Substitutions in a minibinder against holo-[acyl-carrier-protein] synthase

The target was holo-[acyl-carrier-protein] synthase from Spirochaetia.

Target sequence: MIYGIGVDIVDIERMNDSHMTPFVINRLFHPVEIENIPQQGKEAYLASRFAAKEAFVKALHTGFRKIAPRDICVVNDELGRPHYIFSDNVKDLLPKNLTSIHLSISHEKHIAIAYTVIEASM

Starting binder: SDLEELRELLKEARNYVESLKKDPDKYSKGLNEQVLKVFKEGYDELAAKLSKGDKEAQKVLKELEKAFAEFEELIAKQ

Predicted starting complex, target first:
Amino acid sequence: MIYGIGVDIVDIERMNDSHMTPFVINRLFHPVEIENIPQQGKEAYLASRFAAKEAFVKALHTGFRKIAPRDICVVNDELGRPHYIFSDNVKDLLPKNLTSIHLSISHEKHIAIAYTVIEASM
Amino acid sequence: SDLEELRELLKEARNYVESLKKDPDKYSKGLNEQVLKVFKEGYDELAAKLSKGDKEAQKVLKELEKAFAEFEELIAKQ
């Protein structure tokens, strides 16, 4: 059964603003995400990760009230497929009957989109 | 120094707020709310390191509070 669905869109070019300083970036993103910032495509990388964090908290029905964006880590597997790794405080907010969490990310030149489905058993 | 870090935080917060005044829809409301929280975290961390008797530090902290109030007003208009 679908527990929740979240979608979010982030303008890639707005992540390439001088106001997205190291201080801001280092606190919005998980340390693993920071370590993996690519030499090229940094803006799309950051936009897609932030969109994924937004999509997740929408699907969970919480927003960022009890969860900071950096508590939600987005990583790719060996096939390039994105998935979440959560800090302990996020795990405590997941539904007890959770069965799966799905994440899909796509981007074009200007827009990153993330789509999240949380499934739970009845 | 901790005071120099606090002055840099104020500069960054003011620059962000001025950017929003020029282009109120530059960033989403959700992103702006998280950036405000990030600046407030920096405020809290540096305030904890600084002496309450440091008049220069207290002045910068009050200017940060003013910047945060402006930031909150801009977010509320989104």
């Amino acid at each position: 059964m679908i527990y929740g669905i979240g979608v979010d869109i982030v303008d890639i070019e707005r992540m390439n603003d001088s106001h997205m300083t190291p201080f801001v970036i280092n606190r919005l993103f998980h340390p693993v995400e920071i370590e993996n910032i690519p030499q090229q495509g940094k803006e799309a990388y950051l936009a897609s990760r932030f969109a994924a964090k937004e999509a997740f908290v929408k699907a969970l029905h919480t927003g960022f009230r009890k969860i900071a964006p950096r508590d939600i880590c987005v990583v790719n597997d060996e096939l390039g497929r994105p998935h979440y790794i959560f800090s302990d405080n996020v795990k405590d907010l997941l539904p007890k009957n959770l069965t799966s969490i799905h994440l899909s990310i796509s981007h074009e030149k200007h827009i990153a989109i993330a789509y999240t489905v949380i499934e739970a058993s009845m | 120094s901790d005071l120099e870090e606090l002055r840099e935080l104020l500069k960054e917060a003011r620059n962000y707020v001025e950017s929003l005044k020029k282009d109120p829809d530059k960033y989403s409301k959700g992103l702006n709310e998280q950036v405000l929280k990030v600046f407030k975290e920096g405020y809290d961390e540096l305030a904890a390191k600084l002496s309450k008797g440091d008049k220069e530090a207290q002045k910068v902290l009050k200017e940060l509070e003013k910047a945060f109030a402006e930031f909150e007003e801009l977010i509320a208009k989104q």

All structures and outcomes here were computed, and none was confirmed by experiment.

The first step made Val35→Leu/Glu45→Arg in the binder's second helix, where valine had packed against target Val24 and glutamate had formed a salt bridge with target Arg27. The pair was predicted to weaken binding greatly. No reliable complex emerged. Crowding by leucine or repulsion between the arginines could have been responsible.

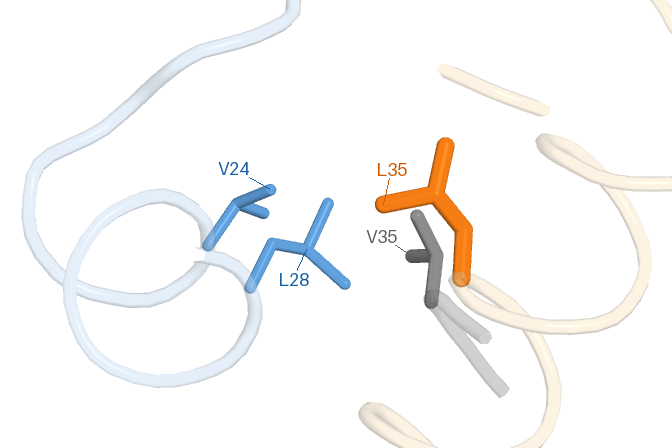
Val35→Leu beside target Val24 and Leu28, with the old side chain gray, the new one orange and target residues blue. The close-ups each come from a single predicted structure, whose polar contacts are dashed; some don't hold up in repeat predictions, and the text doesn't count them.

Glu12→Asp/Gln34→Ile changed a first-helix residue hydrogen-bonded to target Thr21 and a second-helix residue resting on target Phe64 and Pro69. With these, the modelled binder gripped far less avidly. Aspartate kept its bond and isoleucine added target Phe50, but binder Asp25 and Val38 lost contacts with target Arg14 and Leu28, respectively. Neither substitution could be blamed alone.

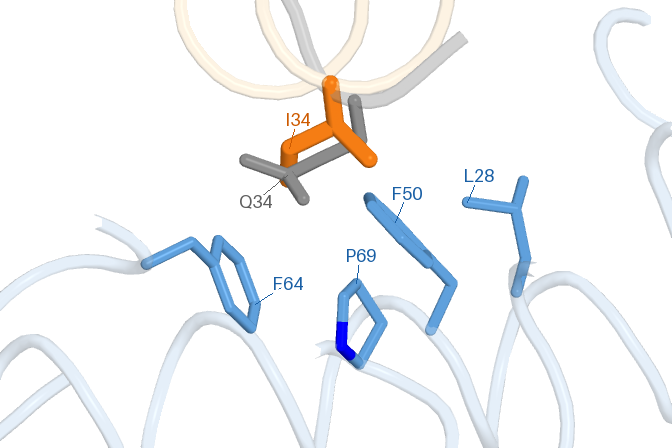
Gln34→Ile with target Leu28, Phe50, Phe64 and Pro69.

Leu31→Val shortened a second-helix side chain that lay against target Phe50. Our model estimated that this sharply diminished binding. The binder had no dependable placement, suggesting that this hydrophobic patch needed leucine's reach and shape.

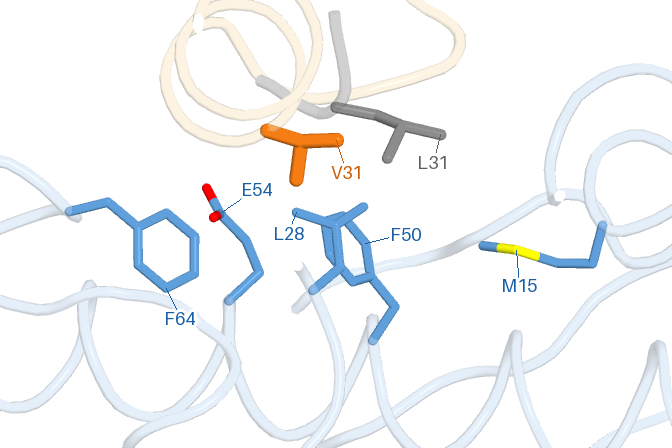
Leu31→Val among target Met15, Leu28, Phe50, Glu54 and Phe64.

Asn15→Thr replaced a first-helix residue with a backbone hydrogen bond to target His19. It appeared highly detrimental to predicted binding. Threonine made no stable contact, perhaps because its branched side chain suited the helix and this polar target loop poorly.

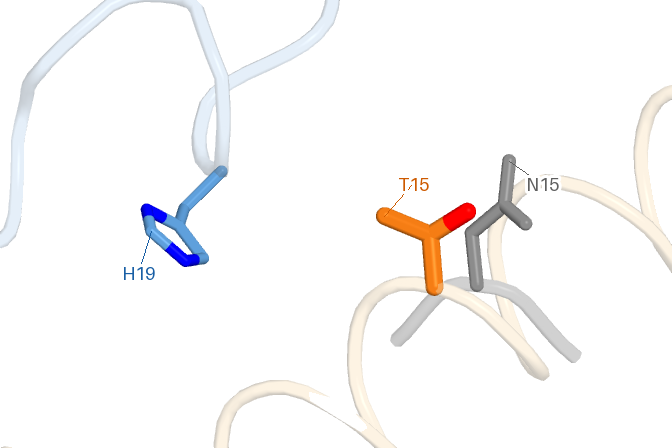
Asn15→Thr near target His19.

Leu9→Arg/Asn15→Tyr altered that position again, along with a first-helix leucine packed on target Phe23. Were both adopted, the target was expected to be held much more weakly. Tyrosine bonded to the backbone of target Ser18 and touched Thr21, but arginine only grazed Phe23, and binder Glu45 lost its salt bridge. Those losses may have outweighed the gains.

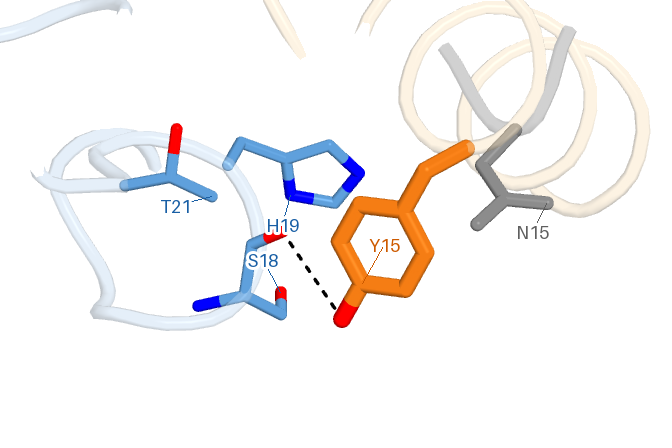
Asn15→Tyr with target Ser18, His19 and Thr21.

Leu9→Phe/Asp25→Asn changed the same leucine and a binder loop residue with a backbone hydrogen bond to target Arg14. The computed result was less avid binding. Both contacts survived, so they offered no explanation, though losing a negative charge near the arginine might have mattered.

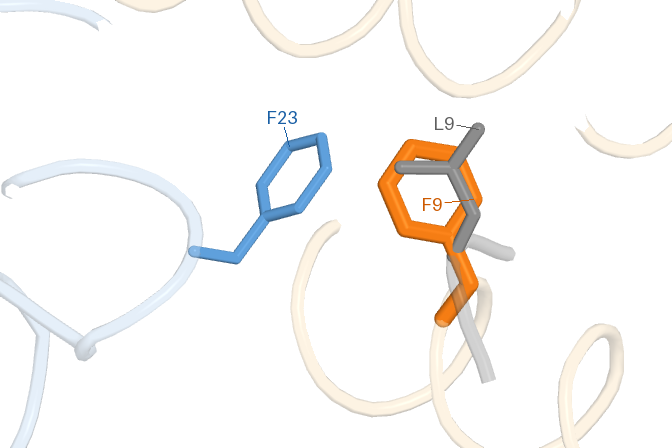
Leu9→Phe beside target Phe23.

Lys26→Leu/Val38→Ile came next. The loop lysine had formed a salt bridge with target Asp17 and a backbone bond to Arg14, while the second-helix valine had contacted target Phe23, Arg27 and Leu28. The model estimated essentially unchanged binding. Isoleucine kept all three partners, leucine merely leaned on Arg14, and binder Ser28 gained a hydrogen bond to target Glu54. Gains and losses may have cancelled, and the starting design remained the incumbent.

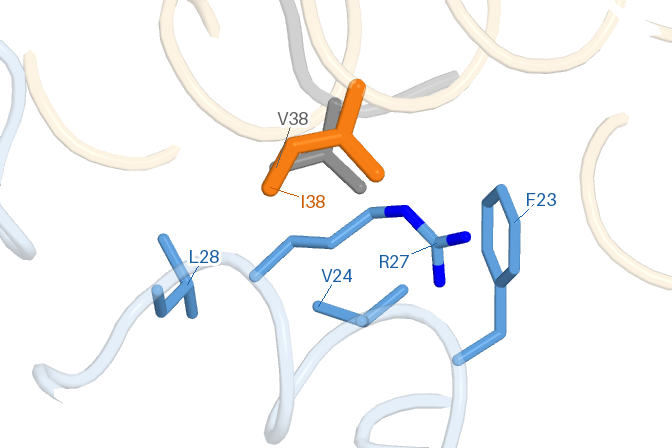
Val38→Ile with target Phe23, Val24, Arg27 and Leu28.

Ser19→Asp/Val35→Asn replaced a first-helix serine touching target His19 and the valine on target Val24. The combination looked severely harmful to predicted binding. The model found no convincing arrangement. Burying a polar amide against Val24 was a plausible cause, although the aspartate could also have contributed.

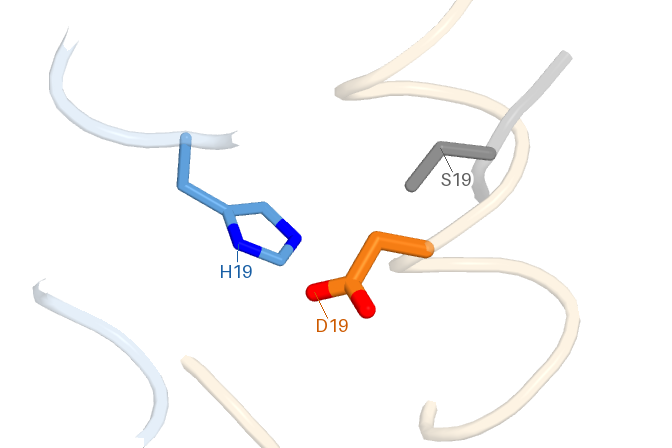
Ser19→Asp near target His19.

Leu31→His returned to the leucine on target Phe50. If it were adopted, the target was predicted to be held far more loosely. As with valine, the complex was unresolved. A flat, polar ring was probably a poor replacement for leucine's aliphatic surface.

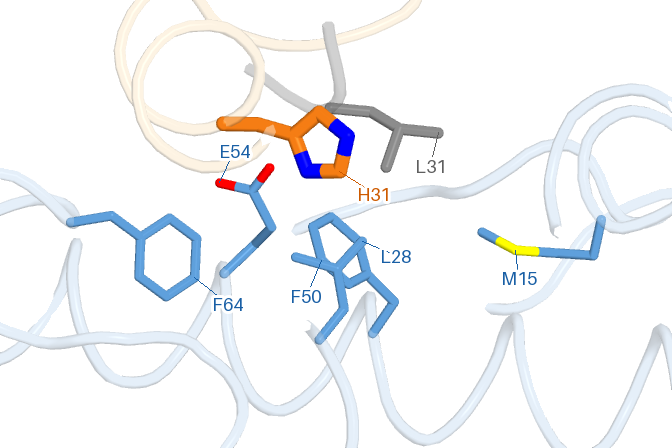
Leu31→His among target Met15, Leu28, Phe50, Glu54 and Phe64.

Asp23→His changed a binder loop residue that had no consistent target contact. With it, the binder was predicted to bind more avidly, and this design became the incumbent. Histidine made a backbone hydrogen bond to target Arg14, and its surroundings rearranged. Binder Tyr16 and Ser19 engaged Arg14, Asn15 bonded to the backbone of target Ser18, and binder Asp25, Lys26 and Tyr27 gave up earlier interactions with Arg14. The benefit probably came from this wider reseating.

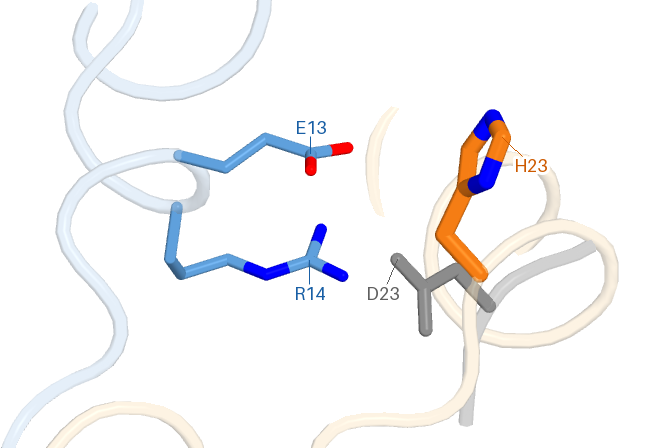
Asp23→His near target Glu13 and Arg14, with the old binder laid onto the new pose.

Leu20→Phe enlarged a first-helix residue that packed on target Arg14 in the new incumbent. Our model estimated a steep fall in binding. Phenylalanine made no lasting contact, and the recently gained interactions of binder Asn15, Tyr16 and Ser19 vanished as Lys26 and Tyr27 settled against Arg14. The ring seemed too bulky for the new arrangement.

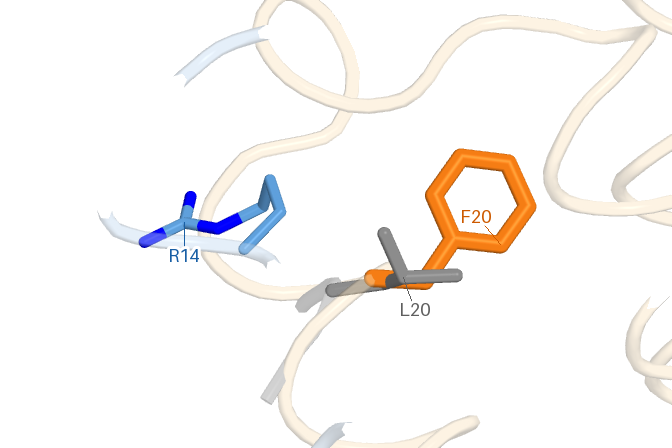
Leu20→Phe beside target Arg14.

Glu12→Tyr/Leu31→Tyr replaced the glutamate bonded to target Thr21 and the leucine now nestled against target Arg14, Met15 and Phe50. The pair appeared very damaging to computed binding. No trustworthy pose resulted. This fitted a strict shape requirement at position 31, although the two tyrosines were not tested separately.

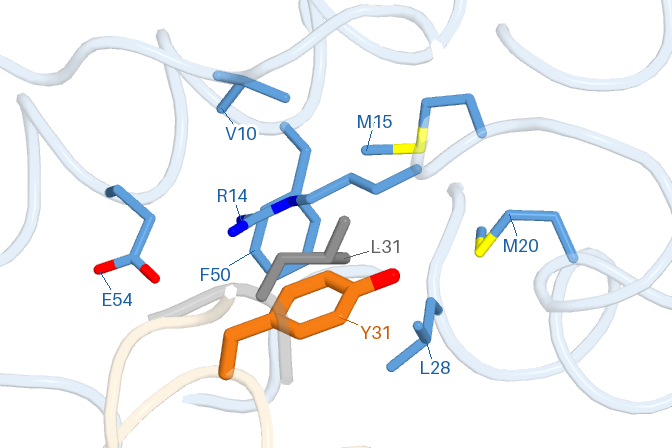
Leu31→Tyr with nearby target residues including Arg14, Met15 and Phe50.

Glu41→Tyr changed a second-helix residue that formed a salt bridge with target Arg27. With this substitution, the target was expected to be held about as tightly, and the incumbent stayed. Tyrosine scarcely reached the arginine, while binder Tyr16 picked up target Met20. The bridge seemed dispensable, perhaps because binder Glu45 could also pair with Arg27.

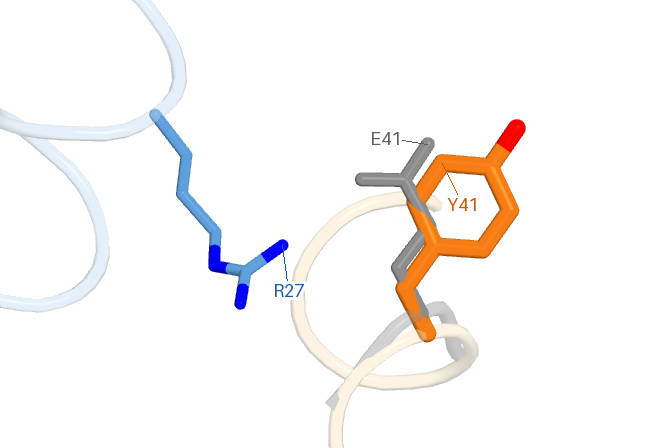
Glu41→Tyr beside target Arg27.

Leu9→Lys revisited the contact with target Phe23. The modelled binder bound much as before, and the substitution was not kept. Lysine still packed on the ring, presumably through the hydrocarbon part of its side chain, so leucine itself did not seem essential.

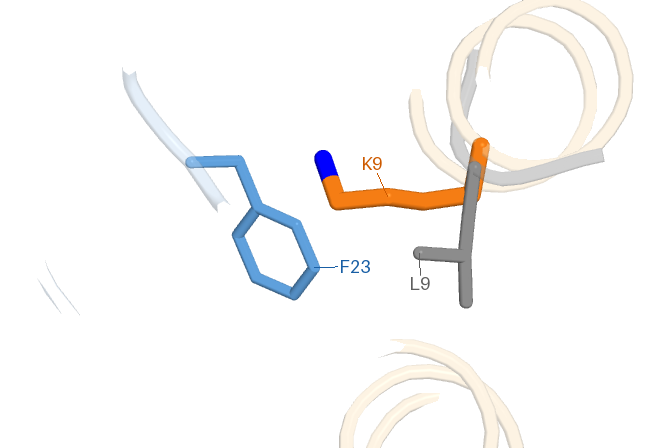
Leu9→Lys against target Phe23.

Tyr27→Ile changed a loop residue that covered target Ile9, Asp11 and Ile111 and made a backbone hydrogen bond to Asp11. The model estimated no real change in binding, leaving the incumbent in place. Isoleucine retained all three packing partners, although the backbone bonds of binder residues 23, 26 and 27 disappeared. Hydrophobic coverage of these strands apparently mattered more than an aromatic ring.

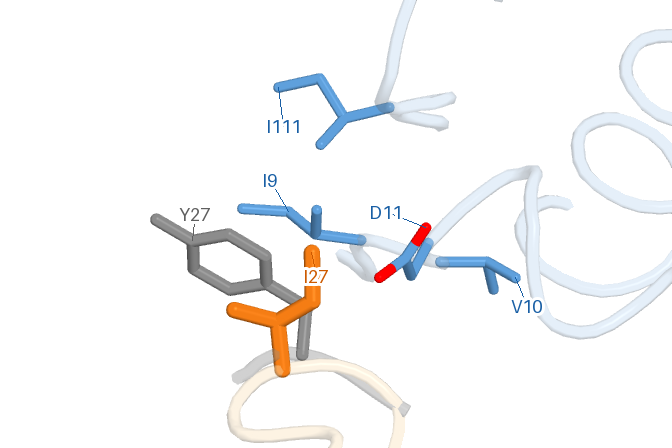
Tyr27→Ile with target Ile9, Val10, Asp11 and Ile111.

Gln34→His/Phe39→Met altered two second-helix residues, the first lying on target Phe50, Phe64 and Pro69, the second on target Phe23 and Val24. The pair appeared detrimental to predicted binding. Histidine kept its partners, but methionine left Phe23 and only brushed Val24, and binder Tyr16 and His23 lost hold of target Arg14. Thinner hydrophobic packing was a likely, though unisolated, cause.

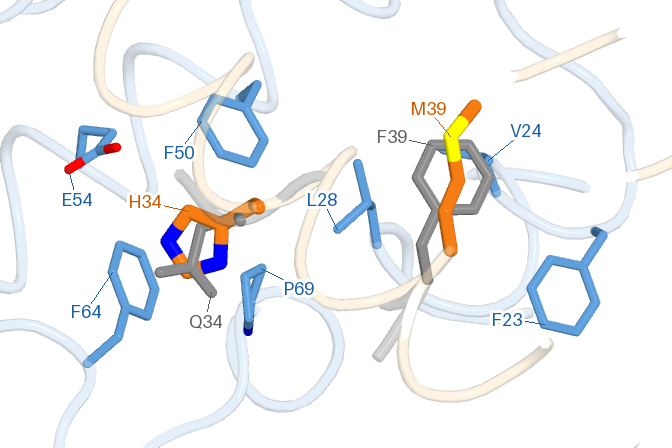
Gln34→His/Phe39→Met with target Phe23, Val24, Phe50, Phe64 and Pro69.

Asp25→Pro/Tyr43→Arg replaced a loop aspartate, paired with target Arg14 but close to the like-charged target Asp11, and a second-helix tyrosine with no regular target contact. With both adopted, the target was predicted to be held more tightly, and this became the incumbent. Proline packed on Arg14, binder Ser28 gained a backbone-to-backbone hydrogen bond with target Ile9, and binder His23 lost its bond to Arg14. Relieved repulsion and a stiffer loop may have helped. Binder Arg43 made no steady contact, but an indirect contribution could not be excluded.

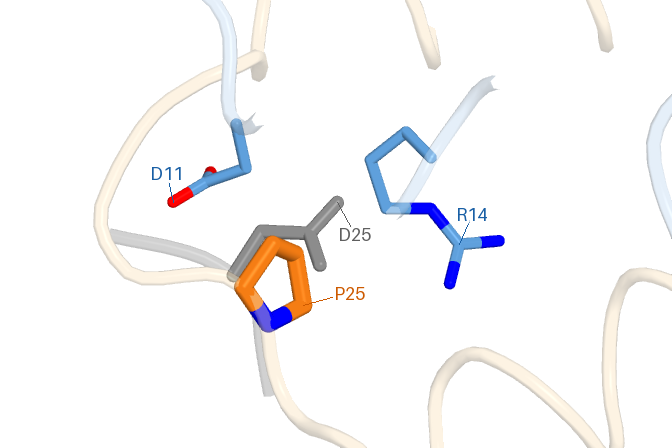
Asp25→Pro with target Asp11 and Arg14.

That design, carrying Asp23→His/Asp25→Pro/Tyr43→Arg, was the best overall. Its interface was modelled confidently, and its predicted binding far exceeded that of the starting design.

Final binder: SDLEELRELLKEARNYVESLKKHPPKYSKGLNEQVLKVFKEGRDELAAKLSKGDKEAQKVLKELEKAFAEFEELIAKQ

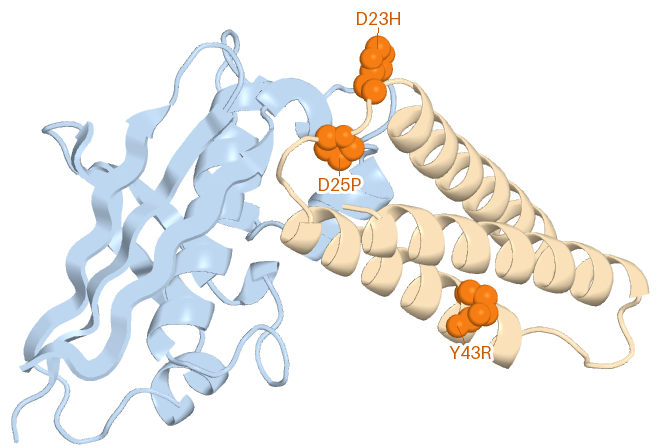
The whole final complex, with the target pale blue, the binder pale orange and side chains that differ from the start as orange spheres.

The predictions favored a hydrophobic face on the binder's second helix, led by Leu31 against target Met15 and Phe50. Val35, Val38 and Phe39 covered the target's Phe23, Val24 and Leu28 patch, and Gln34 lay over Phe64 and Pro69, though these were only ever varied in pairs. In the first helix, the predictions preferred Asn15 beside the target's Ser18 loop and Leu20 against its Arg14. In the binder loop, they favored His23 and, alongside Arg43, Pro25, with a hydrophobic residue at 27 and Ser28 bonding to the target strand at Ile9 and Asp11. Binder positions 9 and 41 each tolerated a different chemistry. The clearest things to avoid were a shorter or ring-shaped residue at 31, threonine at 15 and phenylalanine at 20. Paired steps also cautioned against a polar residue at 35, methionine at 39 and a positive charge facing target Arg27.